# Fitting a Nanobody to a Helix and Strand of a STAS Domain

The target, a STAS domain-containing protein from Leptospira, posed a problem of mixed chemistry. Its site combined a helix with a neighbouring strand and placed acidic side chains close to nonpolar ones. A binder at such a surface has to shield hydrocarbon from water while leaving each carboxylate either solvated or paired with a polar partner.

Target sequence: MVVSFDEVAFEELKSVLALVFYQFNLHVKINLSRVKILPLPVAMKLLSFGFDLRLKSRTLVIEGASVSFKKLIRFYRMDRAILIL

Starting nanobody (VHH) sequence: QVQLQESGGGLVQAGGSLRLSCAASGSTISNQIAGWYRQAPGKQREFVAISLGGLSPAAGSVKGRFTISRDNAKNTVYLQMNSLEPEDTAVYYCNVFIGEGRYWGQGTQVTVSA

The two are predicted to dock like this:
């Protein structure tokens, strides 16, 4: 399941993630290549989503992660749960 | 090849209702994330509501007033807008996620007068 964003509002993110979590039983790729700024609440929701998918034996794949988002993933020790492309 | 055609916009008094329609052609949308976004003059496009299956999450500003629904036989997504407020004035866009792409309609104007 692939979802692409140009700009990420927290309410949109929560809604999309809920749909892809409950309505599909697939691995999830999120493409952030067109996103200039990833707000911290959005980044934290993505980390939490990666953990939730892992509990269901699904993988979160991130394309176009910023340097700061990659550092955040490593800080929280999520680099084995979230695949960075 | 995917085309989305919105309809149902117009001028309505505050407190009134409108129903927007989005008819899709070129692909079946029954198993795809589909919904509505809006853009007021001078503002960024904002999320209104999306749906798939039995779930239809919506933005807090429209929760309880706007209801998204579908007619899969007509390959169509609806937005029922009740208790309209002047702040709901915007161009409303249909959007569908198909494969790795997002598809947008041309938009329909909704104007809510005080």
């Amino acid at each position: 399941m692939v979802v692409s964003f140009d700009e990420v509002a927290f309410e949109e993110l929560k809604s999309v993630l809920a749909l892809v979590f409950y309505q599909f039983n697939l691995h999830v790729k999120i493409n952030l290549s067109r996103v200039k700024i990833l707000p911290l609440p959005v980044a934290m929701k993505l980390l939490s989503f990666g953990f939730d998918l892992r509990l269901k034996s699904r993988t979160l794949v991130i394309e176009g992660a910023s340097v700061s988002f990659k550092k955040l993933i490593r800080f929280y020790r999520m680099d084995r749960a979230i695949l960075i492309l | 090849q995917v085309q989305l055609q919105e309809s149902g916009g117009g001028l309505v008094q505050a407190g009134g209702s409108l129903r927007l329609s989005c008819a899709a052609s070129g692909s079946t949308i029954s198993n795809q994330i589909a919904g509505w976004y809006r853009q007021a003059p001078g503002k960024q496009r904002e999320f209104v509501a999306i749906s798939l299956g039995g779930l239809s999450p919506a933005a807090g500003s429209v929760k309880g007033r706007f209801t998204i629904s579908r007619d899969n036989a007509k390959n169509t997504v609806y937005l029922q807008m009740n208790s309209l407020e002047p702040e709901d004035t915007a161009v409303y866009y249909c959007n569908v996620f198909i494969g790795e792409g997002r598809y947008w309609g041309q938009g329909t104007q909704v104007t809510v007068s005080a």

Every structure and outcome described here came from prediction, and none was measured. Residues are numbered sequentially along each chain, without an antibody numbering scheme.

In the starting model, binder I33 of CDR1 and I50, L52, L55 and P57 of CDR2 gathered around L19 on the target helix. Framework residue F47 lay against target E11, E12 and S15, and E12 also accepted a hydrogen bond from binder Y37 and formed a salt bridge with R102 of CDR3. Binder F97, also in CDR3, met V3 on the target strand. Each mutant was compared with the parent sequence, meaning the best design up to that point.

## S51->L

The S51->L mutant scored far below the parent sequence and was discarded. Serine at this CDR2 position had only grazed target L19, and with leucine the complex could not be modelled reliably. The small polar side chain may have mattered more to the shape of the loop than to any direct contact.

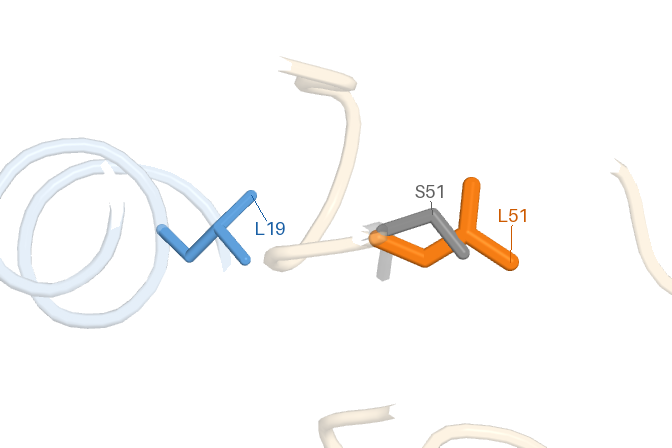
S51->L overlaid on the parent pose near target L19, with the old side chain in gray, the new one in orange and the target in blue. Each close-up shows one of several predicted models, with close polar atoms joined by dashes; a bond that most other predictions lack is treated as absent in the text.

## P57->Y

With P57->Y, the design ranked lower, so proline stayed. This CDR2 residue had rested against target S15 and L19, a helical turn apart, whereas the tyrosine mutant had no dependable placement. Proline offers a compact nonpolar ring and restrains the backbone, and losing either property could have been responsible.

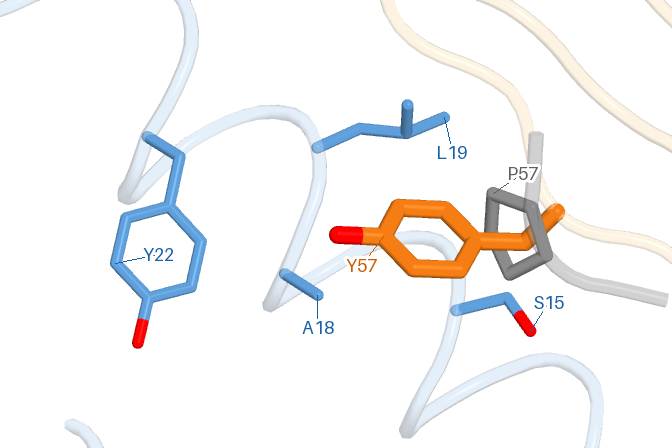
P57->Y beside target S15, A18, L19 and Y22.

## L52->I

L52->I was far inferior by the score and was dropped. The CDR2 leucine had touched target L19, Q23 and F24, around the end of the helix, but its isomer yielded no convincing complex. Isoleucine has the same volume and branches closer to the backbone, which suggested that shape mattered here as well as hydrophobicity.

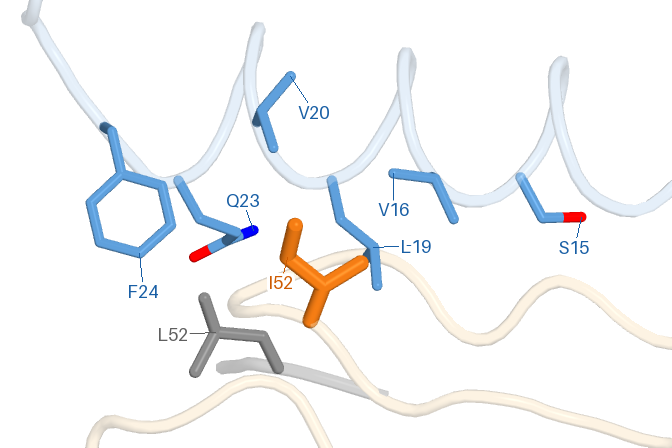
L52->I overlaid on the parent pose, with target residues including L19, Q23 and F24.

## L55->R

The substitution L55->R ranked higher, and this mutant became the parent sequence. In CDR2, leucine had contacted target L19, Y22 and Q23, while arginine in this model lay against Y22 alone. Elsewhere, binder E100 exchanged its contact with target V2 for a hydrogen bond to target N31.

Arginine can rest against an aromatic ring while keeping its charge hydrated, which may have suited this spot. The contacts alone did not settle the reason for the gain.

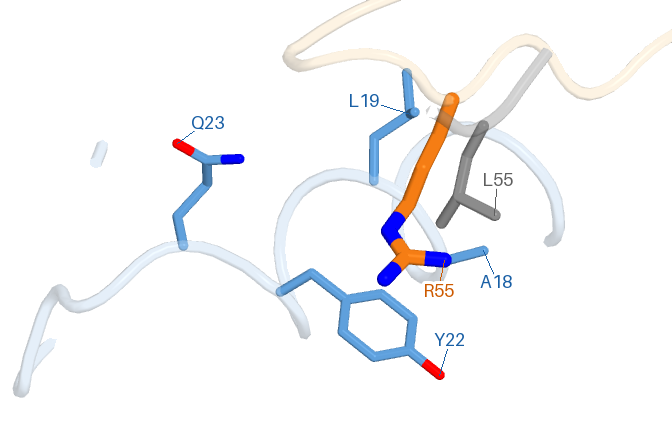
L55->R with target A18, L19, Y22 and Q23.

## R55->W

R55->W scored far below the new parent sequence, and arginine was kept. Where arginine had leaned on target Y22, tryptophan left the binding geometry uncertain. A neighbouring tyrosine does not guarantee aromatic stacking, and the rigid indole may have been unable to adjust as a flexible chain could.

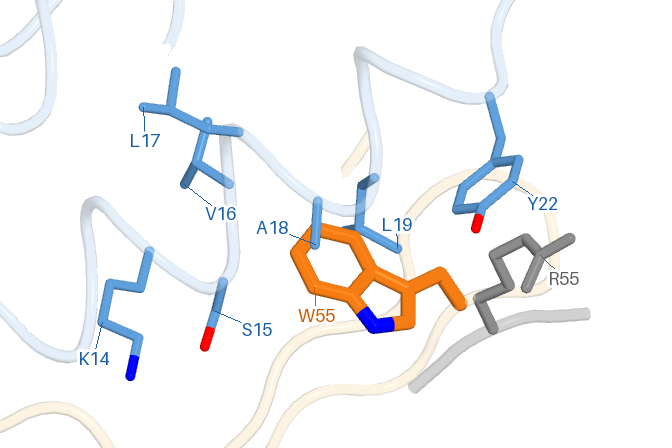
R55->W overlaid on the parent pose, with target residues including A18, L19 and Y22.

## A59->H

The A59->H mutant was inferior by the score and was set aside. Alanine, in CDR2, had scarcely reached target E11, and histidine made fuller contact with it. That added contact did not explain the decline, although partly covering a carboxylate can cost more in hydration than it returns in packing.

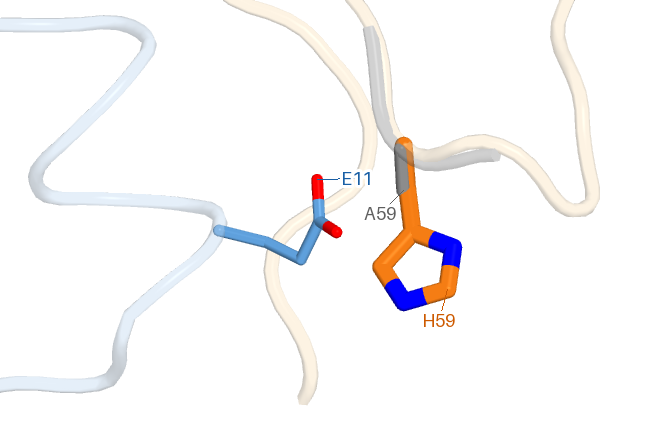
A59->H next to target E11.

## R102->F

R102->F ranked far lower, leaving the parent sequence unchanged. The CDR3 arginine had formed a salt bridge with target E12, and no trustworthy complex emerged with phenylalanine. A phenyl ring supplies neither positive charge nor hydrogen bond donors, so it was probably a poor partner for this acidic patch.

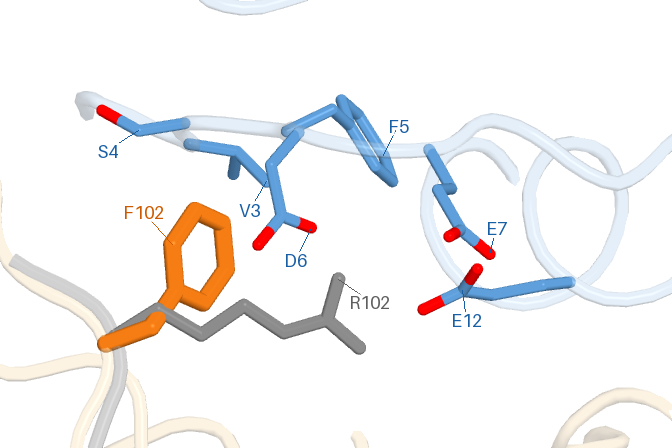
R102->F overlaid on the parent pose, with target residues including D6, E7 and E12.

## I50->L and F97->L

Together, I50->L and F97->L scored far below the parent sequence, and neither was retained. In CDR2, I50 had spanned target S15, V16 and L19, whereas leucine reached only L19. In CDR3, leucine at 97 still touched target V3, as phenylalanine had. Thinner coverage of the helix and loss of the aromatic ring were both plausible causes, and the double mutant could not separate them.

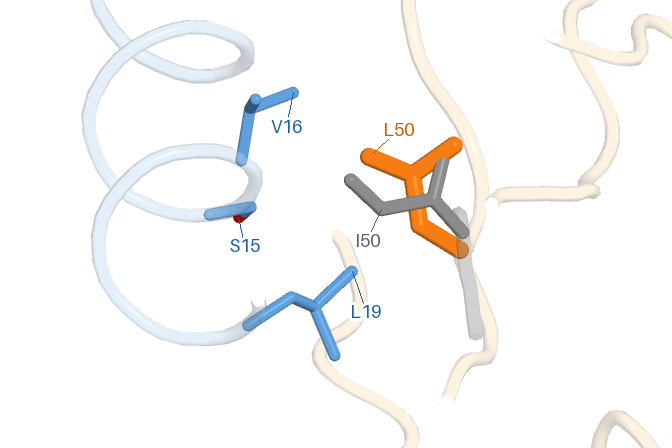
I50->L with target S15, V16 and L19.

## R55->I

By the score, R55->I was far inferior, so arginine again remained. The parent's contact with target Y22 gave way to a complex too uncertain to interpret. Leucine, tryptophan and isoleucine had now all ranked below arginine, consistent with a preference at 55 for a flexible chain with a charged tip.

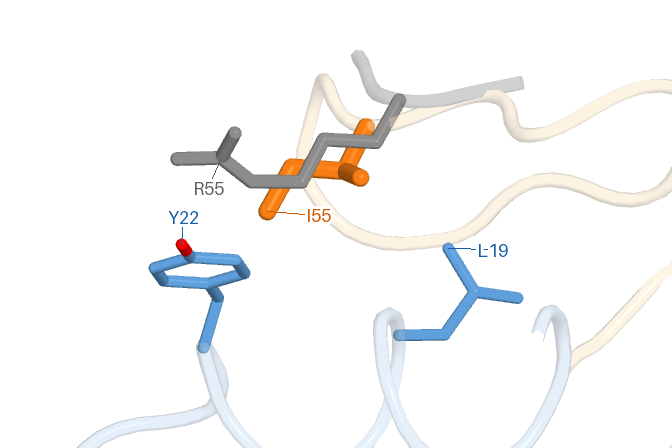
R55->I near target L19 and Y22.

## F97->D

The F97->D mutant ranked far lower and was rejected. Phenylalanine had covered target V3, but with aspartate the nanobody found no reliable position. The substitution removed a broad nonpolar surface and brought negative charge to an already acidic site, and either could have hurt.

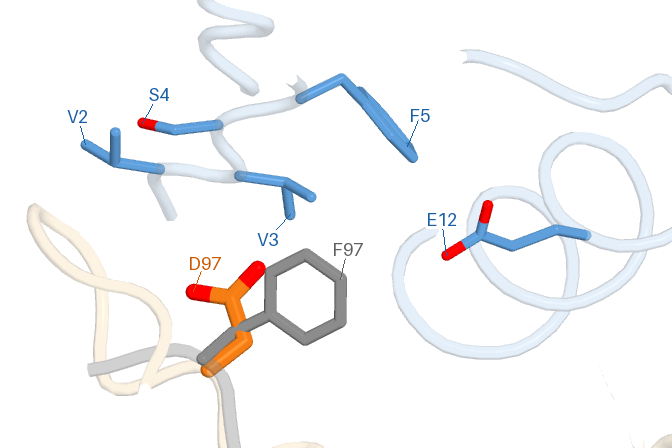
F97->D overlaid on the parent pose, with target V2, V3, S4, F5 and E12.

## F97->W

F97->W scored above the parent sequence and was carried forward. Tryptophan preserved the contact with target V3 and added a hydrogen bond to the backbone of target S4, while binder E100 lost its hydrogen bond to target N31.

An indole combines an aromatic face with an NH donor, which phenylalanine lacks. That pairing probably suited a strand presenting both a nonpolar side chain and an available backbone carbonyl.

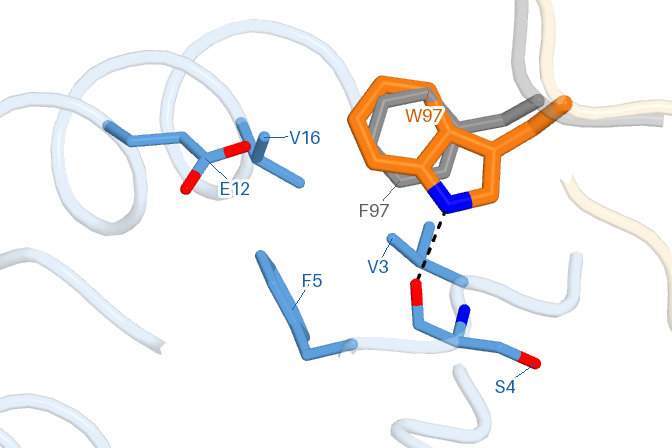
F97->W with target V3, S4, F5, E12 and V16.

## S51->Y

S51->Y proved far inferior by the score, and serine was retained. Its contact with target L19 had been marginal, yet the tyrosine mutant could not be placed with confidence. Both an aliphatic and an aromatic replacement had now fared badly, suggesting little room for bulk at this point in CDR2.

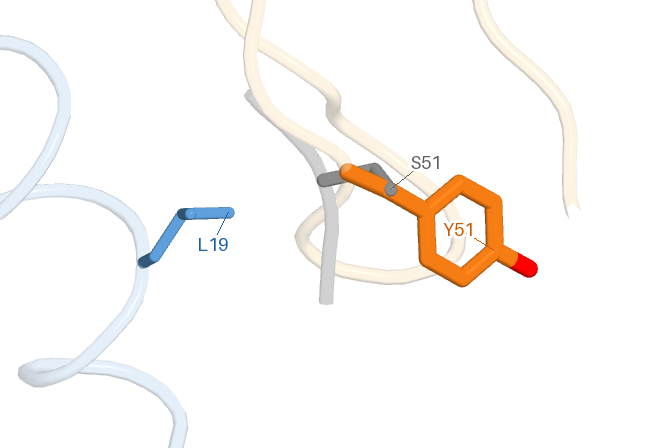
S51->Y overlaid on the parent pose near target L19.

## I50->V and L52->A

The mutant carrying I50->V and L52->A was superior by the score and became the parent sequence. Although both CDR2 side chains shrank, valine still met target S15, V16 and L19. Alanine touched target L19, Q23 and F24, where leucine in the preceding parent had reached only L19 and Q23.

Other contacts shifted too. Binder I33 gained target F24, framework R45 formed a salt bridge with target D6, and the backbone of binder G54 hydrogen-bonded to target Q23. A backbone hydrogen bond between binder E100 and target S4 was lost. The smaller side chains may have let the nanobody settle more closely onto the helix, but neither substitution could be credited alone.

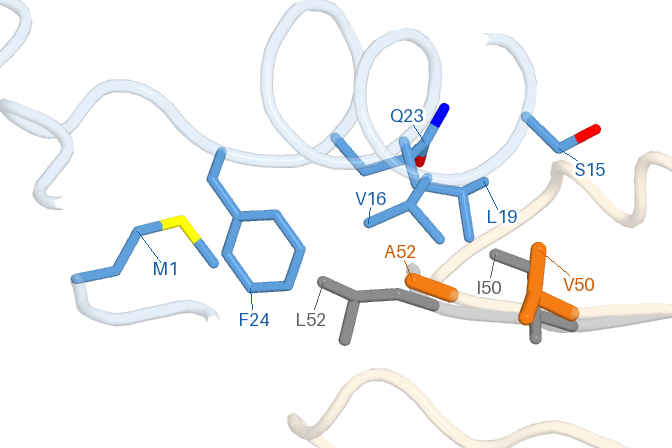
I50->V and L52->A with target M1, S15, V16, L19, Q23 and F24.

## A52->S

A52->S ranked lower, and alanine stayed. Serine kept the contact with target F24 but lost L19 and Q23. Binder R55, which touched target L19 in the parent model, lost that contact as well. Small size was evidently not enough, perhaps because a hydroxyl was costly to bury among mostly nonpolar neighbours.

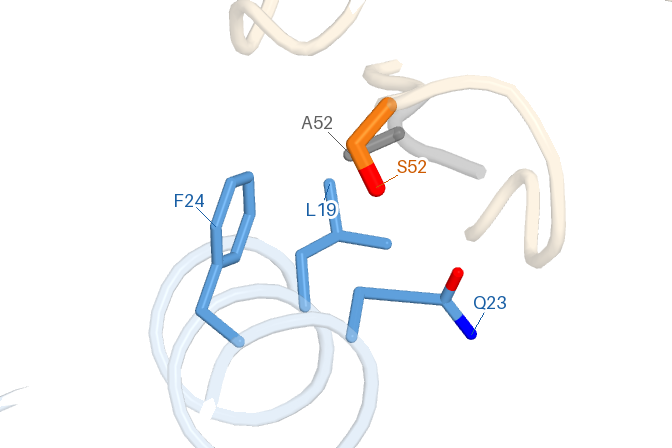
A52->S beside target L19, Q23 and F24.

## G99->Y

With G99->Y, the design scored far below the parent sequence and was not kept. The CDR3 glycine had only brushed target V2, and tyrosine produced no credible arrangement of the two proteins. Glycine permits backbone angles that are strained for other residues, so the loop may have needed that freedom or simply lacked space for a ring.

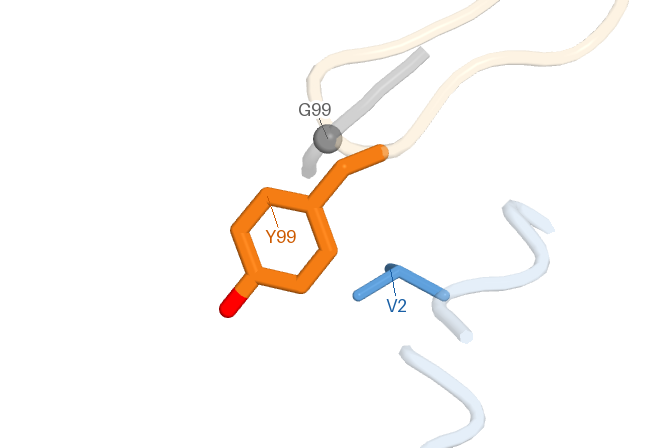
G99->Y near target V2.

## G53->I and G99->P

The pair G53->I and G99->P was far inferior by the score, so both glycines remained. G53 in CDR2 had made glancing contact with target Q23, as G99 had with target V2, and the mutant's interface could not be resolved. Isoleucine and proline both restrict the backbone, and distortion of either loop could have accounted for the result.

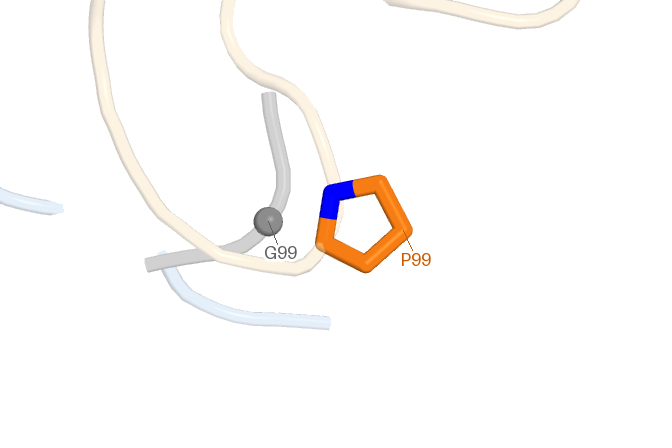
G99->P, with no target residue close enough to be drawn.

## A52->M

A52->M scored below the parent sequence and was not adopted. Methionine kept target L19 and Q23 and reached M1 and V20, but gave up F24. Meanwhile, binder I33 lost target L19 and F24, and the salt bridge from binder R45 to target D6 disappeared. The longer side chain seemed to gain its contacts by holding other parts of the nanobody away.

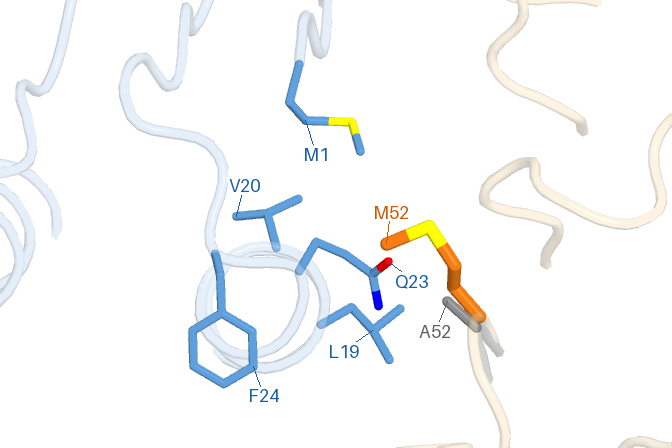
A52->M with target M1, L19, V20, Q23 and F24.

## The resulting design

The best design overall carried I50->V, L52->A, L55->R and F97->W. It ranked far higher than the starting nanobody, and its interface was predicted with confidence.

Final sequence: QVQLQESGGGLVQAGGSLRLSCAASGSTISNQIAGWYRQAPGKQREFVAVSAGGRSPAAGSVKGRFTISRDNAKNTVYLQMNSLEPEDTAVYYCNVWIGEGRYWGQGTQVTVSA

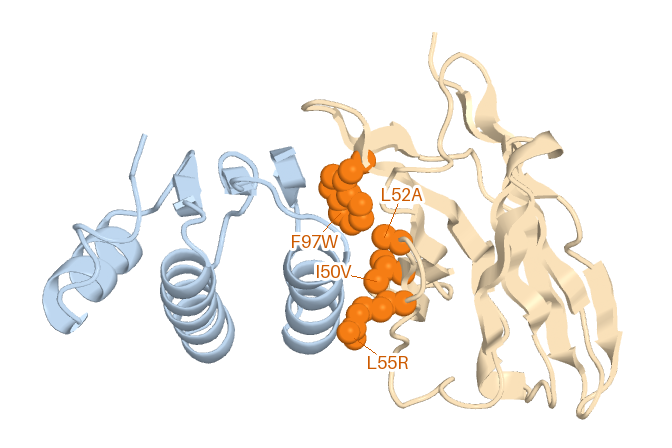
The whole final complex, with the target in pale blue, the binder in pale orange and the side chains that differ from the start as orange spheres.

## What the predictions favored

On the target helix, the predictions favored compact nonpolar side chains around L19. Binder V50 and A52, introduced together, shared this surface with I33 and P57. At 52, alanine ranked above both polar serine and longer methionine. Beside target Y22, arginine at binder 55 was preferred to every hydrophobic residue tried.

On the strand, the favored residue at binder 97 was tryptophan, an aromatic able to cover target V3 and donate a hydrogen bond to the S4 backbone. The target's charged residues had complementary partners in the final model: binder R102 paired with D6 and E12, R45 with D6, Y37 with E12, and E100 with K29. Of those four binder positions, only R102 was tested by substitution.

The predictions argued against bulk at binder 51, 57, 59 and 99, isoleucine at 52, an acid at 97, and replacing the charge at 102 with a nonpolar ring. Extra contacts from a larger side chain were no assurance of better predicted binding, particularly when other binder residues lost theirs.